User: The target is the protein GrpE from the Microgenomates group.

Target sequence: MAREVKKGKRDLELQLARALADYDNLVKRASKEREEVVLRATKGFVEDLLPVVDSLERAQEHLKDKGFEMALSSLGQVLRNHGVEEIAVSTGNKFDAGIHEAGAVVNGGKDGTIAGVLAKGYRWKDGTVLRPVKVQVYGEKPEKEDEIERELERGDYA

Starting minibinder: MSEEEREDEQPLEFAEAFSSESEALFDLLEEILEERAKGDDDGDSGMSEEEARRMIEEIREAADEAAEAFRESYREAREGR

In silico complex, binder last:
């Protein structure tokens, strides 16, 4: 009788300890899964919004309106407040495939350096790249191909 | 009000903040384009009022679709765990 009561009490204590451990594991798992859901949802949303931002930036290039520029800066601040930053780029910097995408090759500068920006790039505050900066890069076009095209246009070939 | 409830609302707050700021931008853009279409500015932009309104509508649609897709995806992820 004393053995059965002691065994029953010990069984209940083991059940409680297991339940507490299971609860703690569930809380940790739920927190981690929630973080993953927030990140995935926010990433998808930002990726869908970047073309919208591009269109507004292009409109400002034509408008050159100071009031619109200030309002567009406020939109950029919303992105920054939620962890999305523009990737800084300067002409003359070396091309870096990790944060740049070459969209065109142009002549007249040091090979492999940035000649200009075609579209803005964005990254998370932790450094993860959302979209690389689309850039023009200095290099050389083949002269032979240009000569061949001109000769074809003139009809020198039969 | 637990911190967990506040964290669950942060993605929806982002979508709301973006929508609010972008709507202000769309309204301002429409006003500017209407003013310039009346020939009040130098006129070297060739965009007609109709083309401007069409462009604004397309941008609004893209923003609205992105916001709605986000809200649906977020809701589904919470329900499906």
């Amino acid at each position: 009788m004393a053995r059965e009561v002691k065994k029953g009490k010990r069984d209940l204590e083991l059940q409680l300890a297991r339940a507490l451990a299971d609860y703690d594991n569930l809380v940790k798992r739920a927190s981690k899964e929630r973080e993953e859901v927030v990140l995935r949802a926010t990433k998808g949303f930002v990726e869908d919004l970047l073309p919208v931002v591009d269109s507004l930036e292009r409109a400002q290039e034509h408008l050159k309106d100071k009031g619109f520029e200030m309002a567009l800066s406020s939109l950029g601040q919303v992105l920054r407040n939620h962890g999305v930053e523009e990737i800084a780029v300067s002409t003359g910097n070396k091309f870096d495939a990790g944060i740049h995408e070459a969209g065109a090759v142009v002549n007249g500068g040091k090979d492999g350096t940035i000649a200009g920006v075609l579209a803005k790039g964005y990254r998370w505050k932790d450094g993860t790249v959302l979209r690389p900066v689309k850039v023009q890069v200095y290099g050389e076009k083949p002269e032979k191909e240009d000569e061949i095209e001109r000769e074809l246009e003139r009809g020198d070939y039969a | 009000m637990s911190e967990e409830e506040r964290e669950d609302e942060q993605p929806l707050e982002f979508a709301e903040a973006f929508s609010s700021e972008s709507e202000a931008l769309f309204d301002l853009l429409e006003e500017i384009l209407e003013e310039r279409a009346k020939g009040d500015d130098d006129g070297d932009s060739g965009m007609s009022e109709e083309e401007a309104r069409r462009m604004i509508e397309e941008i609004r649609e893209a923003a609205d679709e992105a916001a709605e897709a986000f809200r649906e995806s977020y809701r589904e992820a919470r329900e499906g765990r």

All structures and outcomes here are computed rather than measured, so real binding may differ.

The first candidate is Met47Ala, at a position in the binder's second helix with no steady target contact. State whether it is favourable or unfavourable for binding.

Reply: It is predicted to be favourable, and this becomes the parent sequence. Alanine makes no steady contact either, so the interface does not explain the gain.

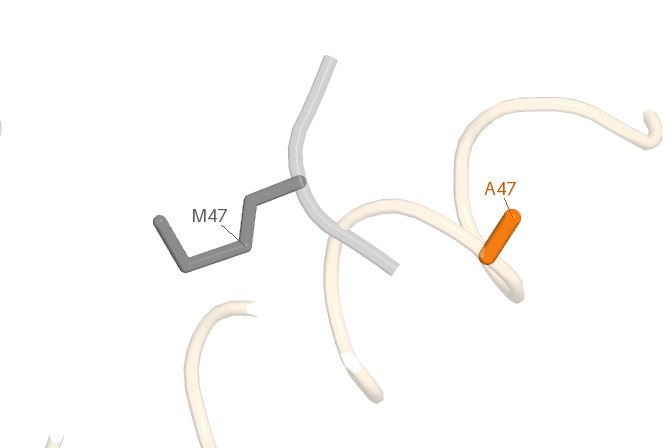
Met47Ala, with no target residue close enough to draw; close-ups show old side chains in gray, new ones in orange and target residues in blue. The close-ups each come from a single predicted structure, whose polar contacts are dashed; the description keeps to bonds found in a majority of the models.

User: Ala63, also in the second helix, rests against the target's Val52. Does Ala63Lys sacrifice binding strength?

Reply: Yes, predicted strength falls sharply, and no reliable complex emerges. A long, charged lysine probably fits poorly against this nonpolar surface.

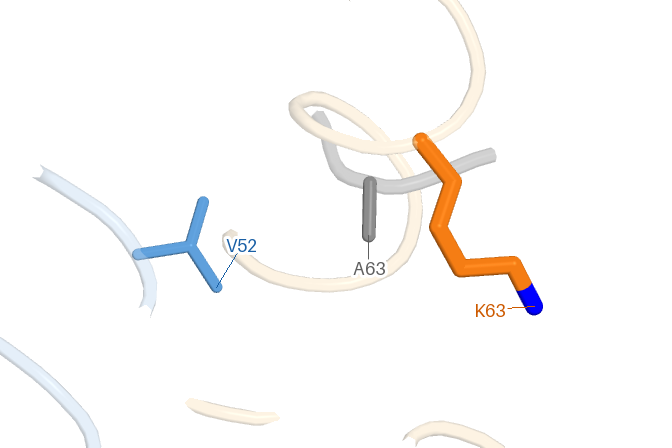
Ala63Lys beside the target's Val52.

User: In the first helix, Ala17 touches the target's Val78, and Leu25 sits among its Leu56, Phe68, Ala71, Leu72 and Leu75. What's Ala17Asp + Leu25Glu likely to do to binding?

Reply: Likely diminish it greatly, with no dependable pose. Burying carboxylates against hydrophobic side chains is costly, which may explain this, though neither substitution is tested alone.

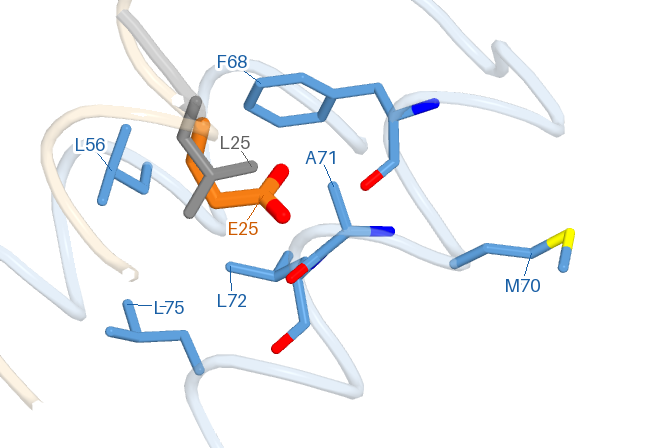
Leu25Glu, overlaid on the parent's pose, among the target's Leu56, Phe68, Leu72 and Leu75.

User: In the second helix, Asp44 and Ser45 have no steady contacts, while Ala66 touches the target's Asp48. Comment on whether Asp44Glu + Ser45Thr + Ala66Val favours or disfavours binding.

Reply: It favours binding in the prediction, and all three enter the parent sequence. Val66 keeps the target's Asp48 and also reaches its Phe45 and Leu49. The binder's Phe18 gains the target's Phe45 while leaving Val53 and Leu79. Fuller hydrophobic packing by valine is a plausible cause, but the other two substitutions could contribute despite still lacking steady contacts.

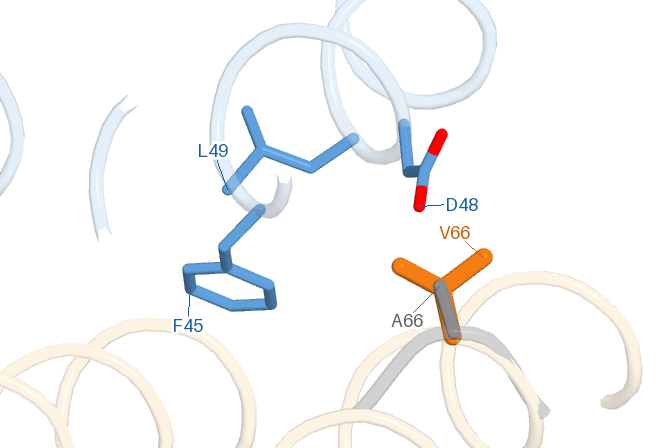
Ala66Val with the target's Phe45, Asp48 and Leu49.

User: Leu28 touches the target's Phe68, Leu29 meets its Ala59, Leu63 and Phe68, and Arg36 lies against its Leu63, hydrogen-bonding to the backbone. Is Leu28Met + Leu29Thr + Arg36Lys favourable or unfavourable?

Reply: Neither; it looks neutral in the model, so the parent stays. Met28 adds the target's Gly67 and Ala71, Thr29 only grazes Leu63 and Phe68, and Lys36 preserves the hydrogen bond. The binder's Leu33 and Met55 pick up the target's Leu63 and Ala59 respectively, perhaps compensating for the smaller residue at 29.

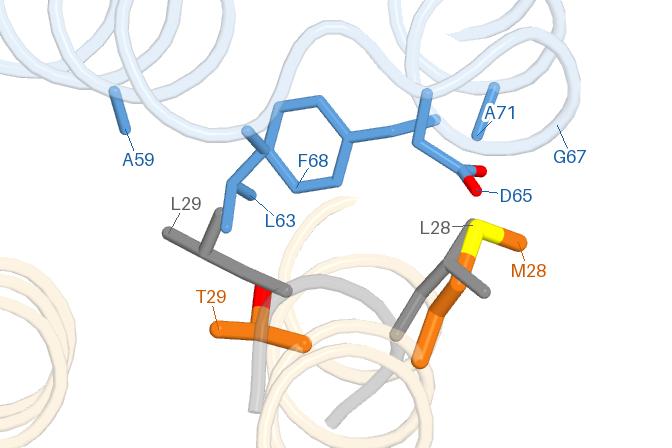
Leu28Met + Leu29Thr near the target's Ala59, Leu63, Gly67, Phe68 and Ala71.

User: Phe14 nestles among the target's Thr42, Phe45, Val46, Val78, Leu79 and His82, while Leu29 and Val66 sit as just described. Does Phe14Gln + Leu29Ala + Val66Ile sacrifice binding strength?

Reply: Yes, a large loss is predicted, and the binder has no convincing placement. Polar glutamine in a largely hydrophobic pocket is a reasonable suspect, but the three effects cannot be separated here.

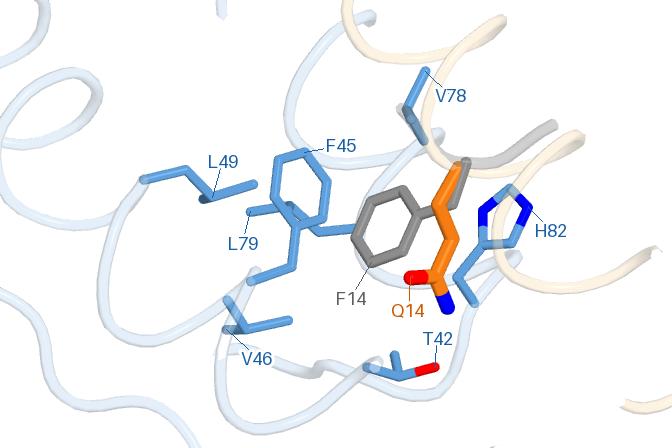
Phe14Gln, overlaid on the parent's pose, among the target's Phe45, Val46, Val78, Leu79 and His82.

User: Glu7 brushes the target's Arg34 and Val38, and Phe18 contacts its Phe45, Leu49, Val52 and Leu75. What's Glu7Arg + Phe18His likely to do?

Reply: Likely weaken binding severely, leaving no trustworthy pose. Histidine brings polarity into an oily patch, and arginine puts positive charge near the target's Arg34. Either could be responsible.

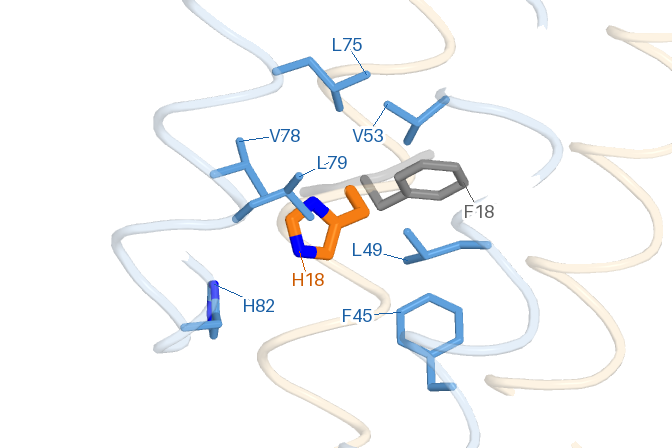
Phe18His, overlaid on the parent's pose, near the target's Phe45, Leu49 and Leu75.

User: Ile59 lies against the target's Ser55, and Ala63 against its Val52. Comment on whether Ile59Leu + Ala63Gly favours or disfavours binding.

Reply: The model strongly disfavours it. Leu59 retains the target's Ser55, but Gly63 hardly reaches Val52. The binder's Phe18 also loses Val52, and its Glu4 loses a salt bridge to the target's Arg34. Glycine may remove packing and loosen the helix, although leucine could share the blame.

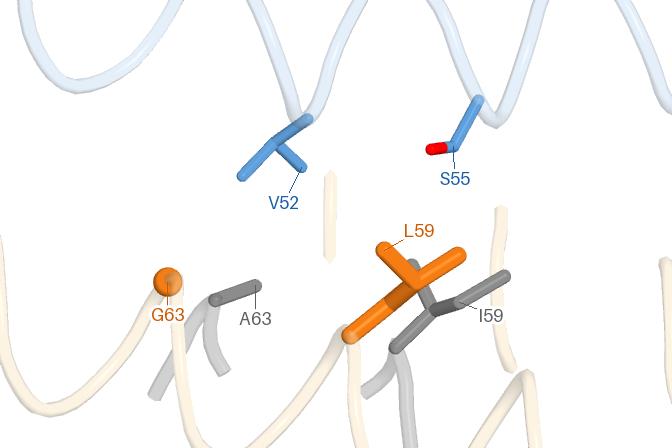
Ile59Leu + Ala63Gly beside the target's Val52 and Ser55.

User: Phe70, in the second helix, covers the target's Ala41 and Phe45. State whether Phe70Leu is favourable or unfavourable.

Reply: It is predicted to be very unfavourable, with no reliable complex. Leucine is still hydrophobic, so the site probably needs the ring's breadth or its aromatic contact with the target's Phe45.

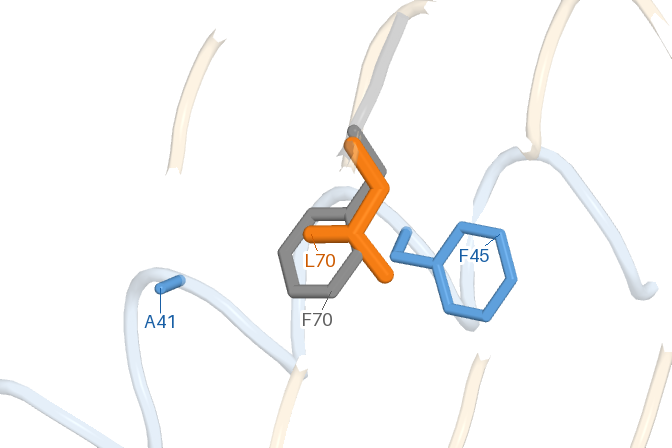
Phe70Leu beside the target's Ala41 and Phe45.

User: Phe14 fills the pocket between the target's Phe45 and Leu79, and Ile59 touches its Ser55. Does Phe14His + Ile59Leu sacrifice binding strength?

Reply: Yes, the expected loss is large, and the pose is uncertain. Histidine's smaller, more polar ring may suit the pocket poorly. However, Ile59Leu has now appeared in two much weaker candidates and cannot be cleared.

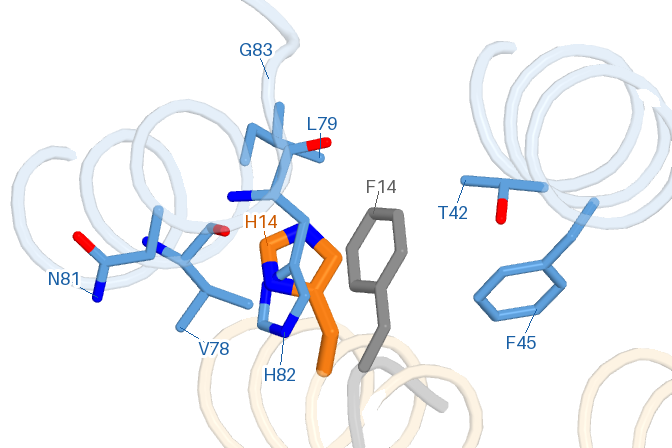
Phe14His, overlaid on the parent's pose, among the target's Thr42, Phe45, Val78, Leu79 and His82.

User: Glu7 skims the target's Arg34 and Val38, Ala67 skims its Phe45, and Phe70 covers its Ala41 and Phe45. What's Glu7Trp + Ala67Phe + Phe70Leu likely to do?

Reply: Likely diminish binding greatly. Trp7 settles on the target's Arg34 and Val38, and Phe67 on Phe45 and Leu49, but Leu70 keeps only Phe45. The binder's Glu4 salt bridge and Pro11 contact also disappear. The added rings apparently cannot make up for Phe70Leu, which is damaging alone.

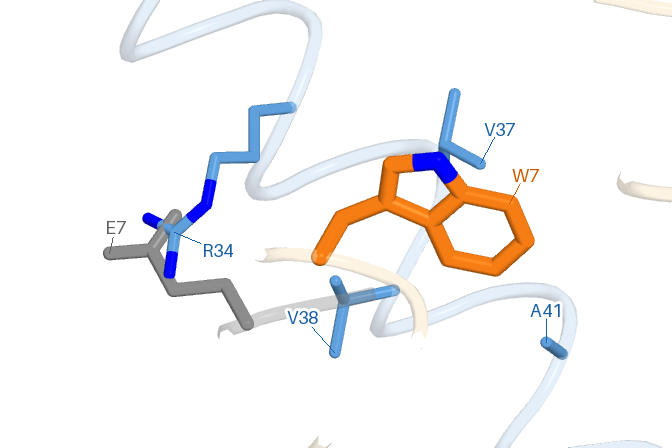
Glu7Trp, with the old binder overlaid on the new pose, near the target's Arg34 and Val38.

User: Phe18 spans the target's Phe45, Leu49, Val52 and Leu75, and Leu25 sits in the patch around its Leu56, Phe68 and Leu72. Does Phe18Ala + Leu25Ala favour or disfavour binding?

Reply: It heavily disfavours predicted binding. Ala18 retains only the target's Phe45, and Ala25 scarcely meets Phe68 and Ala71. Together, the short side chains probably leave the hydrophobic centre of the interface underfilled.

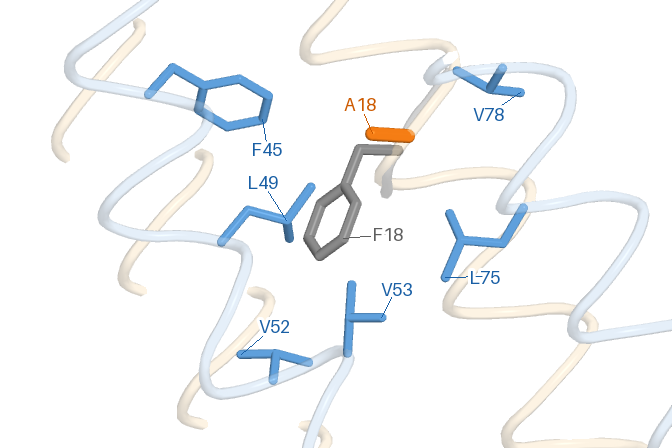
Phe18Ala near the target's Phe45, Leu49, Val52 and Leu75.

User: Ala63 still touches the target's Val52, now in the parent carrying Val66. State whether Ala63Lys is favourable or unfavourable here.

Reply: It is again predicted to be very unfavourable, with no credible pose. Lysine seems too long or too charged for this spot in either background.

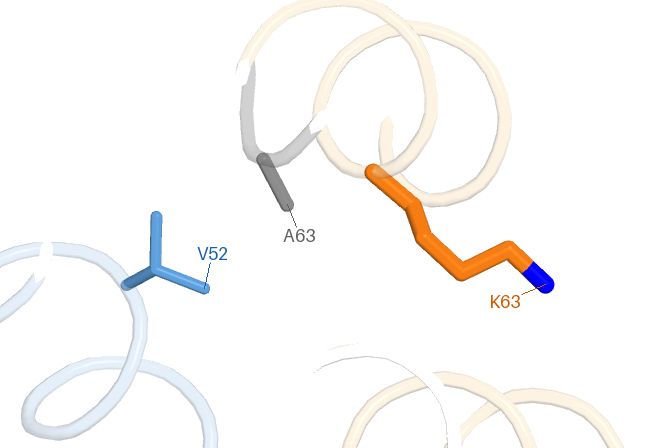
Ala63Lys, overlaid on the parent's pose, beside the target's Val52.

User: Phe14 reaches from the target's Thr42, Phe45 and Val46 across to its Val78, Leu79 and His82. Does Phe14Ile alone sacrifice binding strength?

Reply: Yes, modelled strength drops steeply. Ile14 holds only the target's His82, while the binder's Ala17 loses Val78, and its Leu25 and Phe26 lose Leu56. Together with the glutamine and histidine candidates, this suggests the pocket needs a side chain that is both large and nonpolar.

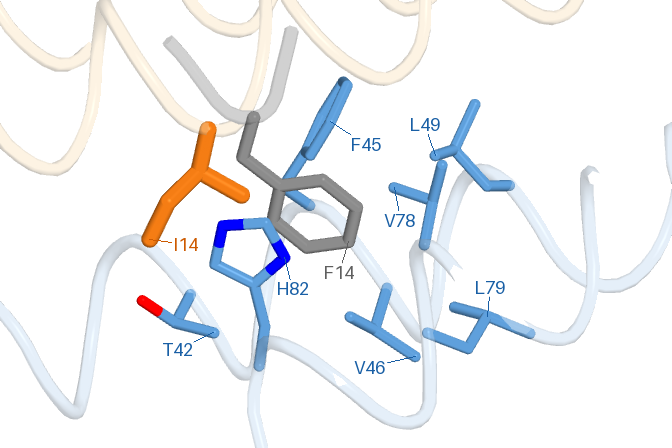
Phe14Ile among the target's Phe45, Val46, Val78, Leu79 and His82.

User: Gln10 just grazes the target's His82, and Leu29 contacts its Ala59, Leu63 and Phe68. What's Gln10Arg + Leu29Ala likely to do?

Reply: Likely enhance binding, and both join the parent sequence. Arg10 hydrogen-bonds to the backbone of the target's Asn81. Ala29 keeps only Phe68, but the binder's Leu33 and Met55 take up the target's Leu63 and Ala59, and its Phe14 gains Leu49. The binder's Ala63 and Ile32 lose the target's Val52 and Phe68 respectively. The hydrogen bond, the repacking or both may account for the gain.

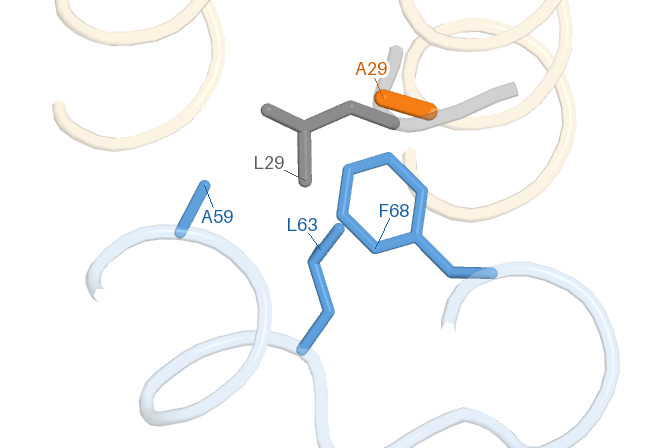
Leu29Ala near the target's Ala59, Leu63 and Phe68.

User: Pro11 rests on the target's Val38, and Glu21 lies along its Leu75 and Val78. Comment on whether Pro11Phe + Glu21Thr favours or disfavours binding.

Reply: It is expected to disfavour binding strongly. Phe11 shifts to the target's Ala41 and Thr42, and the binder's Tyr74 loses Ala41. Thr21 touches the target's Ser74 and Leu75 but misses Val78. The ring may displace Tyr74, and threonine is shorter and less suited to a helix than glutamate.

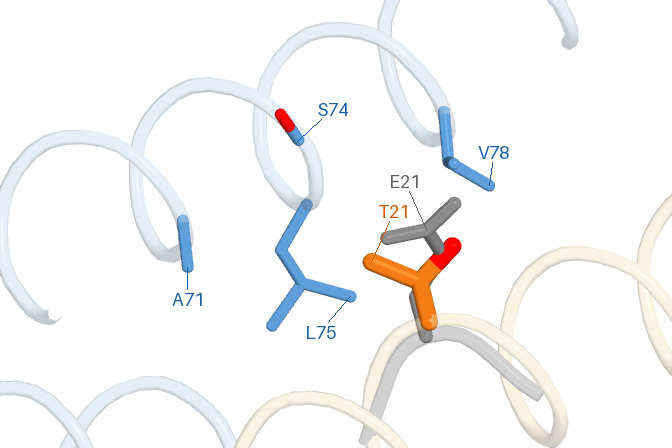
Glu21Thr near the target's Ser74, Leu75 and Val78.

User: Pro11 again starts on the target's Val38, and Ala69 has no steady contact. Is Pro11Phe + Ala69Arg favourable or unfavourable?

Reply: Unfavourable in the prediction, though less so than the previous candidate. Phe11 contacts the target's Val38 and Thr42, and Arg69 forms a salt bridge with its Asp48. The binder's Phe14 loses the target's Leu49, and Tyr74 again loses Ala41. That recurrence points to Pro11Phe, without isolating it.

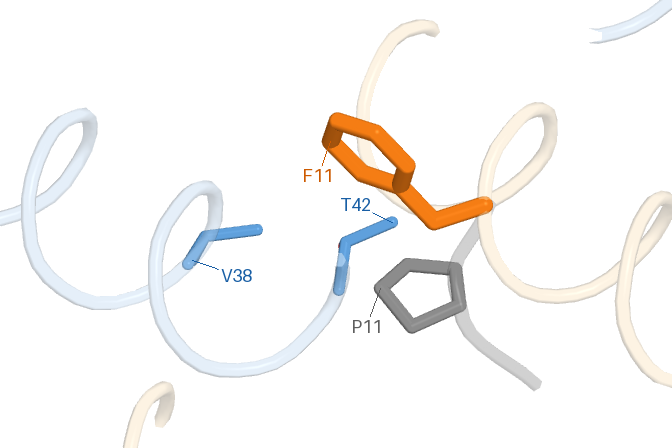
Pro11Phe beside the target's Val38 and Thr42.

User: Ala17 touches the target's Val78, and Leu33 its Leu63. Does Ala17Ser + Leu33Ile sacrifice binding strength?

Reply: No, predicted strength is about the same, and the parent is retained. Both contacts persist, probably because each replacement is close in size to the original.

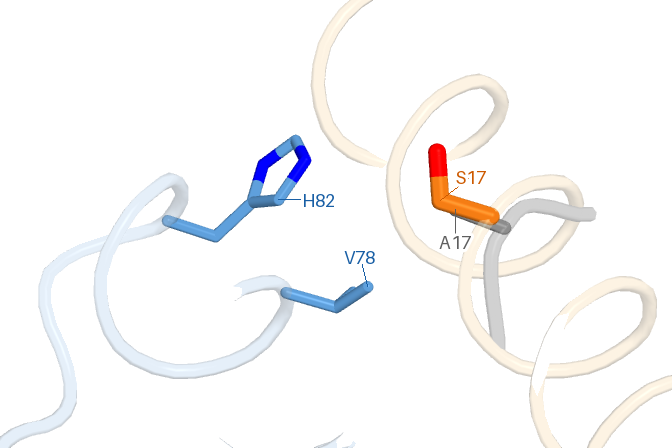
Ala17Ser near the target's Val78 and His82.

User: Which design is best overall, and what does this target want from a binder?

Reply: The best carries Gln10Arg + Leu29Ala + Asp44Glu + Ser45Thr + Met47Ala + Ala66Val. It is predicted to bind far better than the start, with a confidently modelled interface.

Final sequence: MSEEEREDERPLEFAEAFSSESEALFDLAEEILEERAKGDDDGETGASEEEARRMIEEIREAADEVAEAFRESYREAREGR

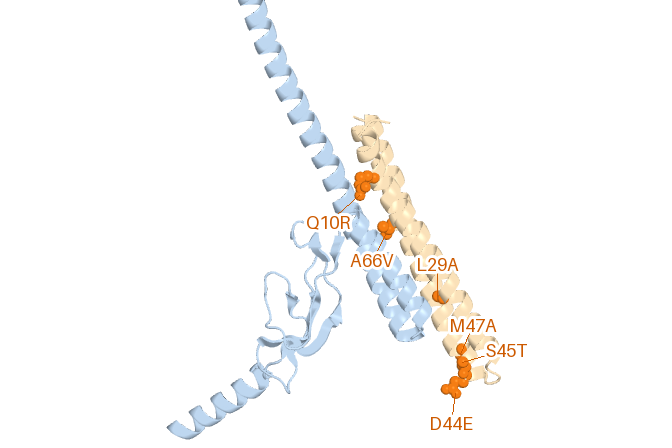
The final complex, with the target pale blue, the binder pale orange and side chains that differ from the start as orange spheres.

The predictions favour large nonpolar side chains on the target's hydrophobic helical surface. The binder's Phe14 fills the pocket around the target's Phe45, Val78 and Leu79, and its Phe70 covers Ala41 and Phe45; smaller hydrophobic residues fall short at both positions. The binder's Phe18 and Leu25, only changed in combinations, appear to carry the stretch from the target's Leu49 to Phe68 and Leu75.

Around this core, the model favours binders with valine at 66, alanine at 63 and a small residue at 17, while 29 need not be large. At the edges, the binder's Arg10 and Arg36 hydrogen-bond to the target's backbone, and its Asp8 pairs with the target's Arg34.

The predictions argue against charged or polar replacements in the core, lysine at 63 and, less certainly, glycine at 63, leucine at 59 or phenylalanine at 11. An extra ring or salt bridge is not expected to help if the existing packing suffers.